Client: The target is a mannose-6-phosphate isomerase-like protein (cupin superfamily) from Actinomycetota: MNQNVVSDSADVYPAKFVSKPWGREMIFAEIDDLYVGKVLYVNAGESLSLQLHNEKTETICVVAGRGRLEFGSDPDALEGAAFGPGDVVHLPAGVLHRLSAEENLVVAEVSTAFSGWRDDVVRVDDRYGRSGTTAP

The starting antibody Fv, numbered sequentially along each chain, is: VH: QVQLQQSGPELVKPGASVKISCKASGYTFTDYLMNWVKQRPGQGLEWIGRINPDTGHTNYSEKFKGKATLTADKSSSTAYMHLSSLTSVDSAVYFCARMGSEDTETQIMDYWGQGTSVTVSS VL: DILLTQSPAILSVSPGERVSLSCRASQSVLSVLHWYQQRTNGSPRPLIKYRSTLESGIPSRFSGSGSGTDFTLNINSVESEDIADYFCQQALQLPYTFGAGTKLELK

Consultant: All structures and binding outcomes here are computed predictions, not experimental measurements.

Client: Is heavy H57Y+D103N+T104V a downgrade from the start?

Consultant: No, it is a predicted upgrade and becomes the template for further replacements. In CDR-H2, heavy Y57 rests against target S115 and G116 as histidine does, minus the S115 hydrogen bond. Heavy N103 and V104 only graze the target, but their CDR-H3 neighbours S101 and T106 gain hydrogen bonds to target R123 and D126. That loop may sit better, though no single replacement can take the credit.

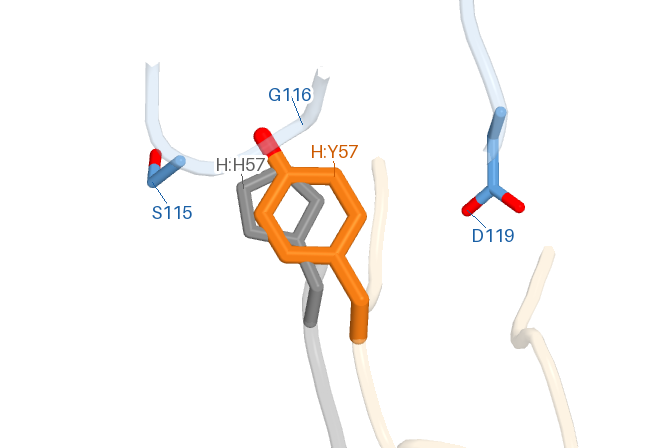
Heavy H57Y near target S115, G116 and D119, with the old side chain gray, the new orange and target residues blue. In every panel, a dashed line is a polar contact in that particular model; a bond that most other predictions lack is treated as absent in the text.

Client: True or false: heavy R50Y+V104Y with light Y50W would boost affinity.

Consultant: False; predicted affinity falls sharply. Heavy Y50 leans on target D119, which arginine only skims, while heavy Y104 makes little contact. Light W50 gains a hydrogen bond to the target R123 backbone but leaves D126. The pose shifts, and heavy S101 and E102 lose their backbone bonds to target R123, perhaps because of the added aromatic bulk.

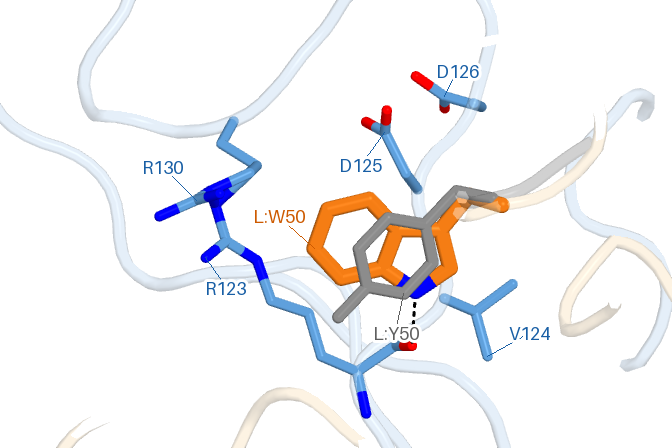
Light Y50W beside target R123 to D126 and R130.

Client: Should heavy R50Y+S101V+T106P with light E55D go into affinity maturation?

Consultant: No; this design is predicted to undermine binding. Heavy Y50 hydrogen-bonds to target D119, but heavy V101 loses the backbone bond to target R123, and heavy P106, unable to donate a hydrogen bond, releases target D126. Light D55 makes no steady contact. The pose moves, and light S31 loses its bond to target V124. These losses plausibly outweigh the gain.

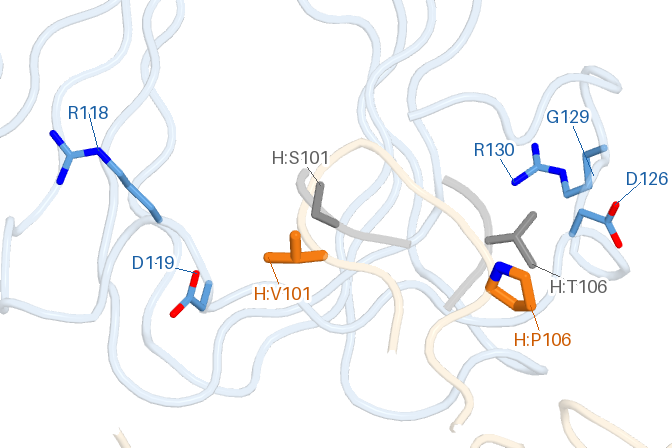
Heavy S101V+T106P with target R118, D119, D126, G129 and R130.

Client: Does light A91L+L92V disrupt association?

Consultant: No, modelled association improves, and this becomes the template. In CDR-L3, light L91 brushes target V122, as alanine does. Light V92 keeps the backbone bond to target N54 but stops packing against L52. Meanwhile, light L30 gains contact with target V124. The hydrophobic surfaces may fit better, though the contacts offer no clear explanation.

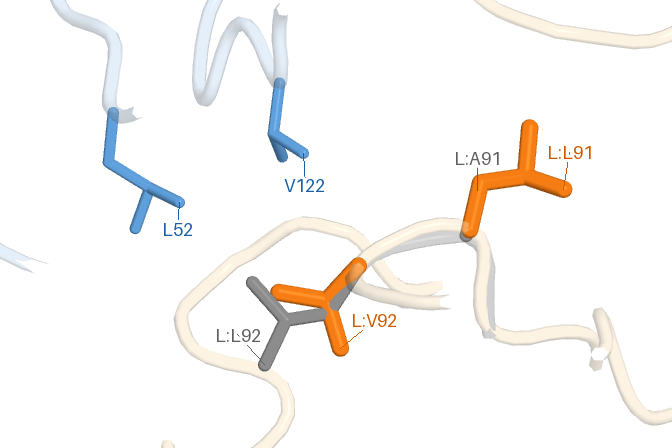
Light A91L+L92V near target L52 and V122.

Client: Is heavy E102D with light T53Q tolerated without loss of affinity?

Consultant: Yes, predicted affinity is about unchanged, so the template stays. The shorter heavy D102 keeps a salt bridge to target K20 and trades the one to K38 for R123. Light Q53 just reaches target D126. With several basic partners nearby, either acid seems to suit heavy 102.

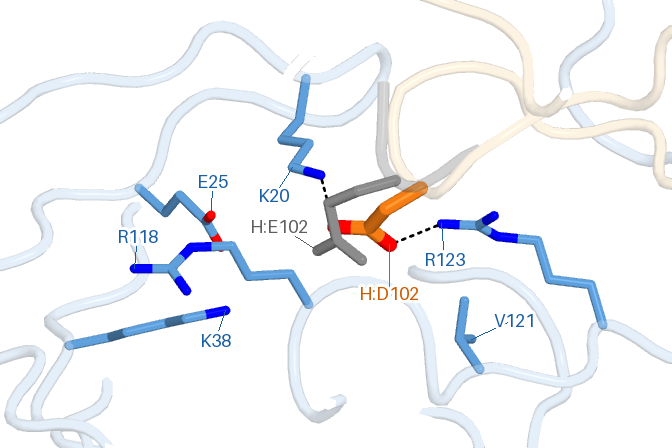
Heavy E102D among target K20, E25, K38 and R123.

Client: Does heavy L33Y with light Y50F+S56T gain or lose affinity?

Consultant: It loses heavily in the prediction, leaving no reliable pose. In the template, light Y50 lies along target V124, D125 and D126, heavy L33 skims target D119, and light S56 has no steady partner. Removing the tyrosine hydroxyl beside those aspartates could matter, but so could adding a tyrosine at heavy 33.

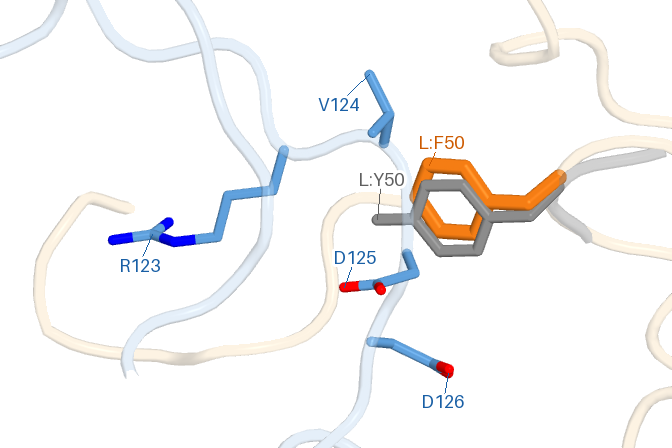
Light Y50F laid onto the template's pose, with target R123 to D126.

Client: Should heavy Y57F+E105D be considered a downgrade?

Consultant: No, it is predicted to be a lateral move, and the template stands. Heavy F57 still covers target S115 and G116, suggesting the hydroxyl is dispensable there. Heavy D105 gives up glutamate's bonds to target S49 and R123 and sits near the like-charged D126, but a new salt bridge to target R130 may compensate.

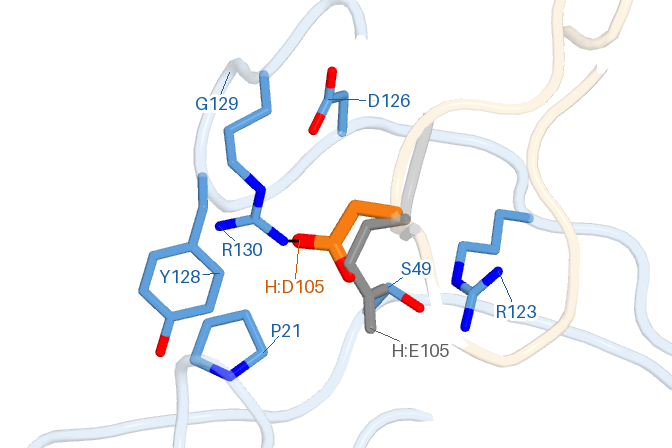
Heavy E105D amid target S49, R123, D126 and R130.

Client: True or false: heavy L33K with light S31G+E55L would raise affinity.

Consultant: False; computed affinity goes down. Heavy K33 forms a salt bridge with target D119, but light G31 loses serine's hydrogen bond to the target V124 backbone. Light 55 stays out of contact. Heavy S101 and E105 also lose bonds to target R123, and heavy E102 to target K38. The new charge pair apparently cannot repay those losses.

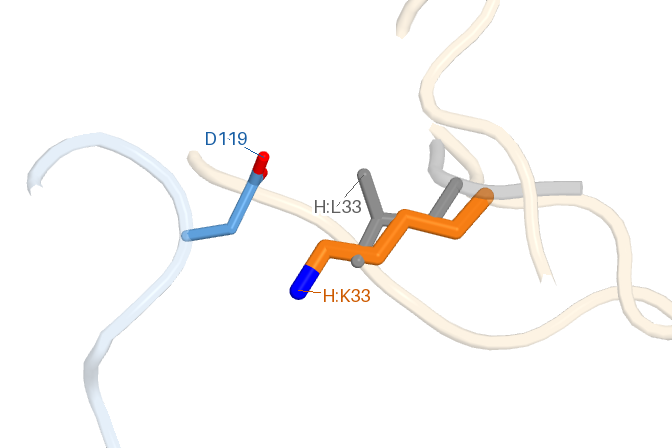
Heavy L33K beside target D119.

Client: Does heavy N103D with light V92L+Q93K belong in the maturation round?

Consultant: It is optional; predicted binding hardly changes, and the template remains. Light L92 regains packing against target L52, while light L30 loses target V124, possibly an even trade. Heavy D103 and light K93 remain marginal contacts, which may be why their charges matter little.

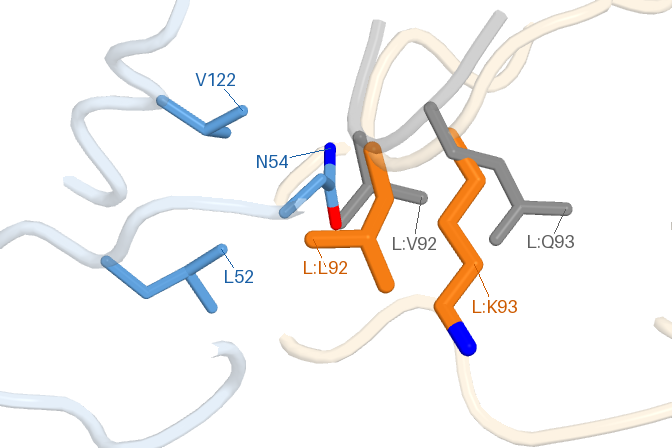
Light V92L+Q93K with target L52, N54 and V122.

Client: Does heavy Q107A with light R51N+S56V disrupt association?

Consultant: Yes, predicted association suffers severely, and no dependable pose emerges. Alanine cannot reproduce the hydrogen bonds from heavy Q107 to the backbone of target V121 and R123. Neutral asparagine likewise cannot keep the salt bridge from light R51 to target D76. Either loss could be responsible, whereas light S56 has no steady contact to lose.

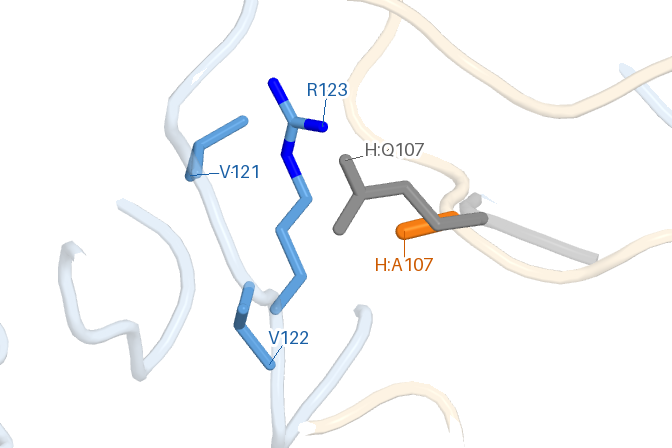
Heavy Q107A alongside target V121, V122 and R123.

Client: Is heavy N103Y with light S31L+V32M+Y50K tolerated without losing affinity?

Consultant: No, predicted affinity drops steeply, and the pose is uncertain. In the template, light S31, V32 and Y50 converge on target V124, while heavy N103 is peripheral. Losing the serine hydroxyl and the aromatic ring, and lengthening the valine, may spoil that fit, even though lysine complements the nearby target aspartates in charge.

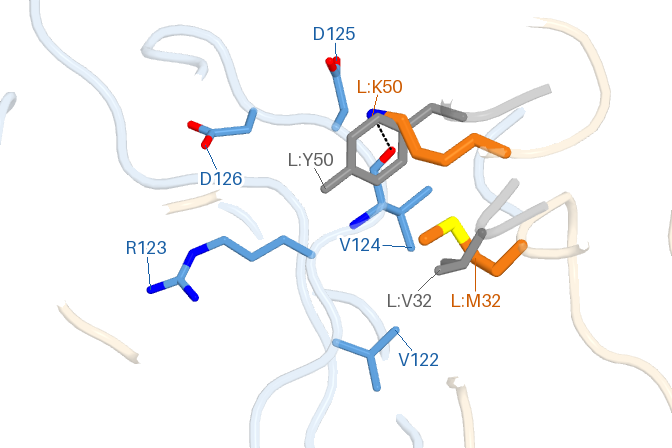
Light V32M+Y50K beside target V122 to D126.

Client: Explain whether heavy E102R+E105S gains or loses affinity against the template.

Consultant: It is expected to lose a great deal, with no trustworthy pose. In the template, heavy E102 pairs with target K20 and K38, and heavy E105 bonds to target R123 and S49. Reversing one charge and removing the other probably mismatches this basic patch, despite relieving repulsion from target E25.

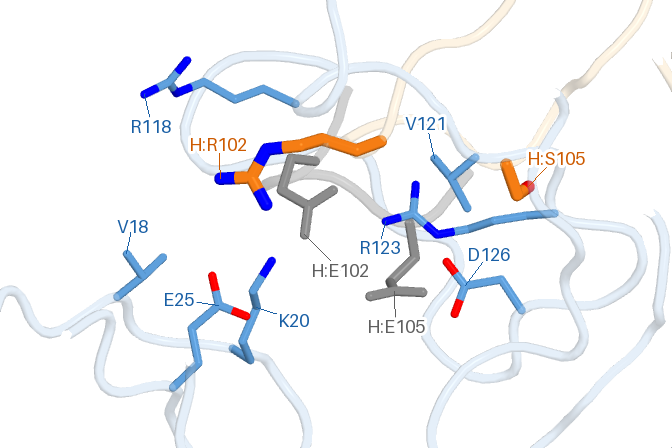
Heavy E102R+E105S among target K20, E25, R118 and R123.

Client: Would heavy L33F+M34I+S101N with light E55V count as a downgrade?

Consultant: No, it is a predicted upgrade and becomes the template. Heavy F33 in CDR-H1 packs against target D119, which leucine only skims. Heavy N101 loses the backbone bond to target R123, but heavy V104 gains one, and heavy E102 loses its bridge to target K38. Heavy I34 and light V55 have no steady target contact. The broader ring may help, though its effect is not isolated.

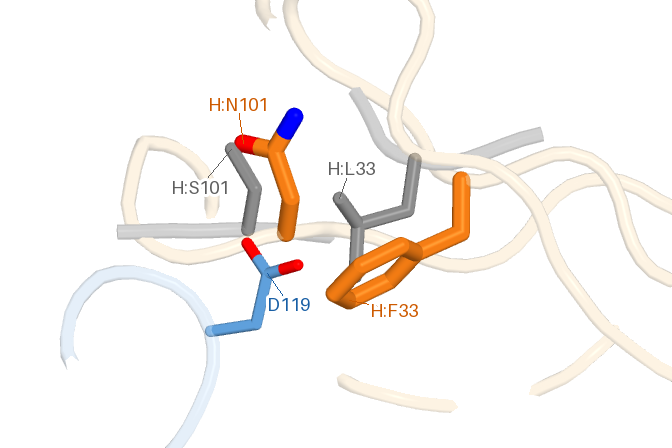
Heavy L33F+S101N with target D119.

Client: True or false: heavy E105G with light S31N would improve affinity.

Consultant: False; modelled affinity declines. Light N31 preserves the bond to the target V124 backbone. Heavy G105, however, exchanges glutamate's salt bridge to target R123, hydrogen bond to S49 and packing against P21 and Y128 for just a backbone bond to R123. The pose shifts and heavy T106 loses target D126, suggesting the acid helps seat the loop.

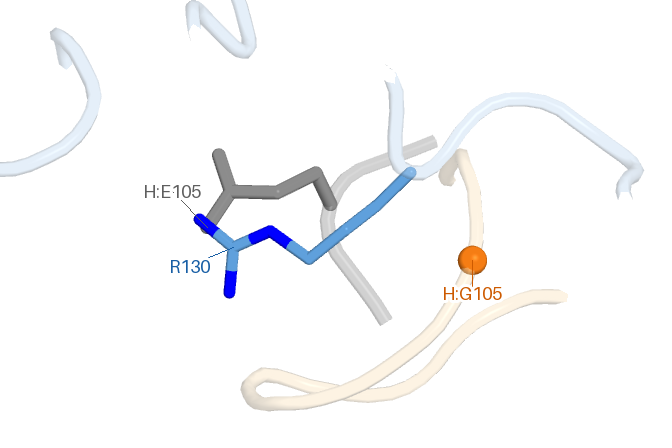
Heavy E105G with target R130, the old binder laid onto the new pose.

Client: Should heavy D31E+F33R+R50N with light L91I go forward into maturation?

Consultant: No; predicted binding is much weaker. Heavy R33 only brushes target D119 despite its opposite charge, forfeiting the ring's packing, and heavy N50 loses arginine's faint contact there. Heavy E31 remains out of contact, and light I91 still grazes target V122. Poorer coverage of target D119 may contribute, but the contacts hardly explain so large a drop.

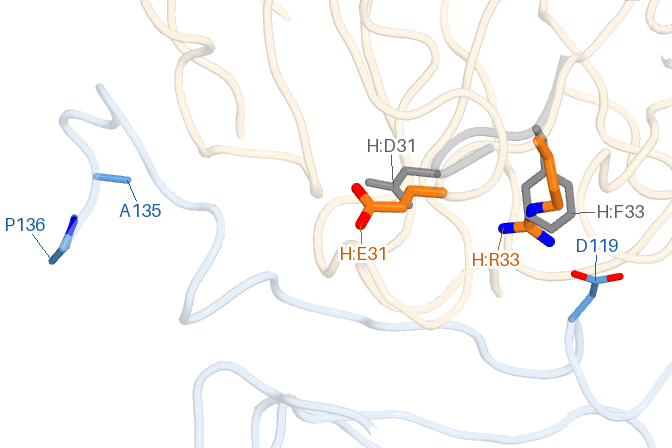
Heavy D31E+F33R with target D119, A135 and P136.

Client: Which design is best overall?

Consultant: It carries heavy L33F+M34I+H57Y+S101N+D103N+T104V and light E55V+A91L+L92V. It has a confidently modelled interface and is predicted to bind far better than the start: VH: QVQLQQSGPELVKPGASVKISCKASGYTFTDYFINWVKQRPGQGLEWIGRINPDTGYTNYSEKFKGKATLTADKSSSTAYMHLSSLTSVDSAVYFCARMGNENVETQIMDYWGQGTSVTVSS VL: DILLTQSPAILSVSPGERVSLSCRASQSVLSVLHWYQQRTNGSPRPLIKYRSTLVSGIPSRFSGSGSGTDFTLNINSVESEDIADYFCQQLVQLPYTFGAGTKLELK

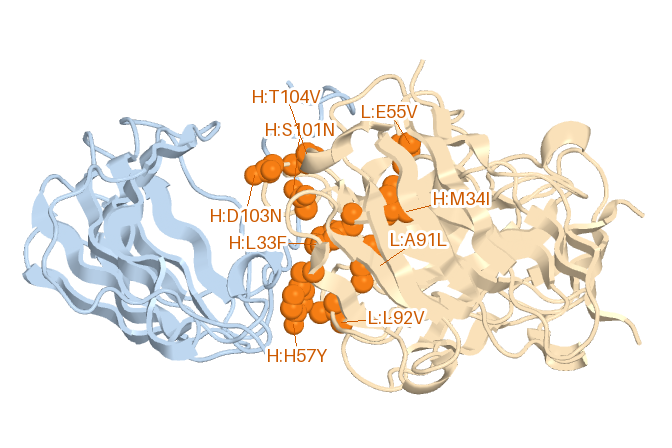
The final complex, with the target pale blue, the binder pale orange and side chains differing from the start as orange spheres.

Client: What does this target want from a binder?

Consultant: The predictions favor gripping target V121 to D126 with both chains. Heavy Q107 and a small polar residue at light 31 hydrogen-bond to that stretch's backbone, light V32 and Y50 pack against it, and heavy T106 and light K49 engage target D126. Acids at heavy 102 and 105 suit the basic patch around target K20 and R123.

Around that core, they favor phenylalanine at heavy 33 and asparagine at heavy 52 against target D119, and an aromatic ring at heavy 57 over target S115 and G116. Light L30 adds hydrophobic packing with target P75 and L96, and light R51 pairs with target D76.

They disfavor designs that remove those CDR-H3 acids, strip the polar anchors, put a positive charge at heavy 33, or replace heavy R50 or light Y50. Because the replacements come in groups, each individual preference remains an inference.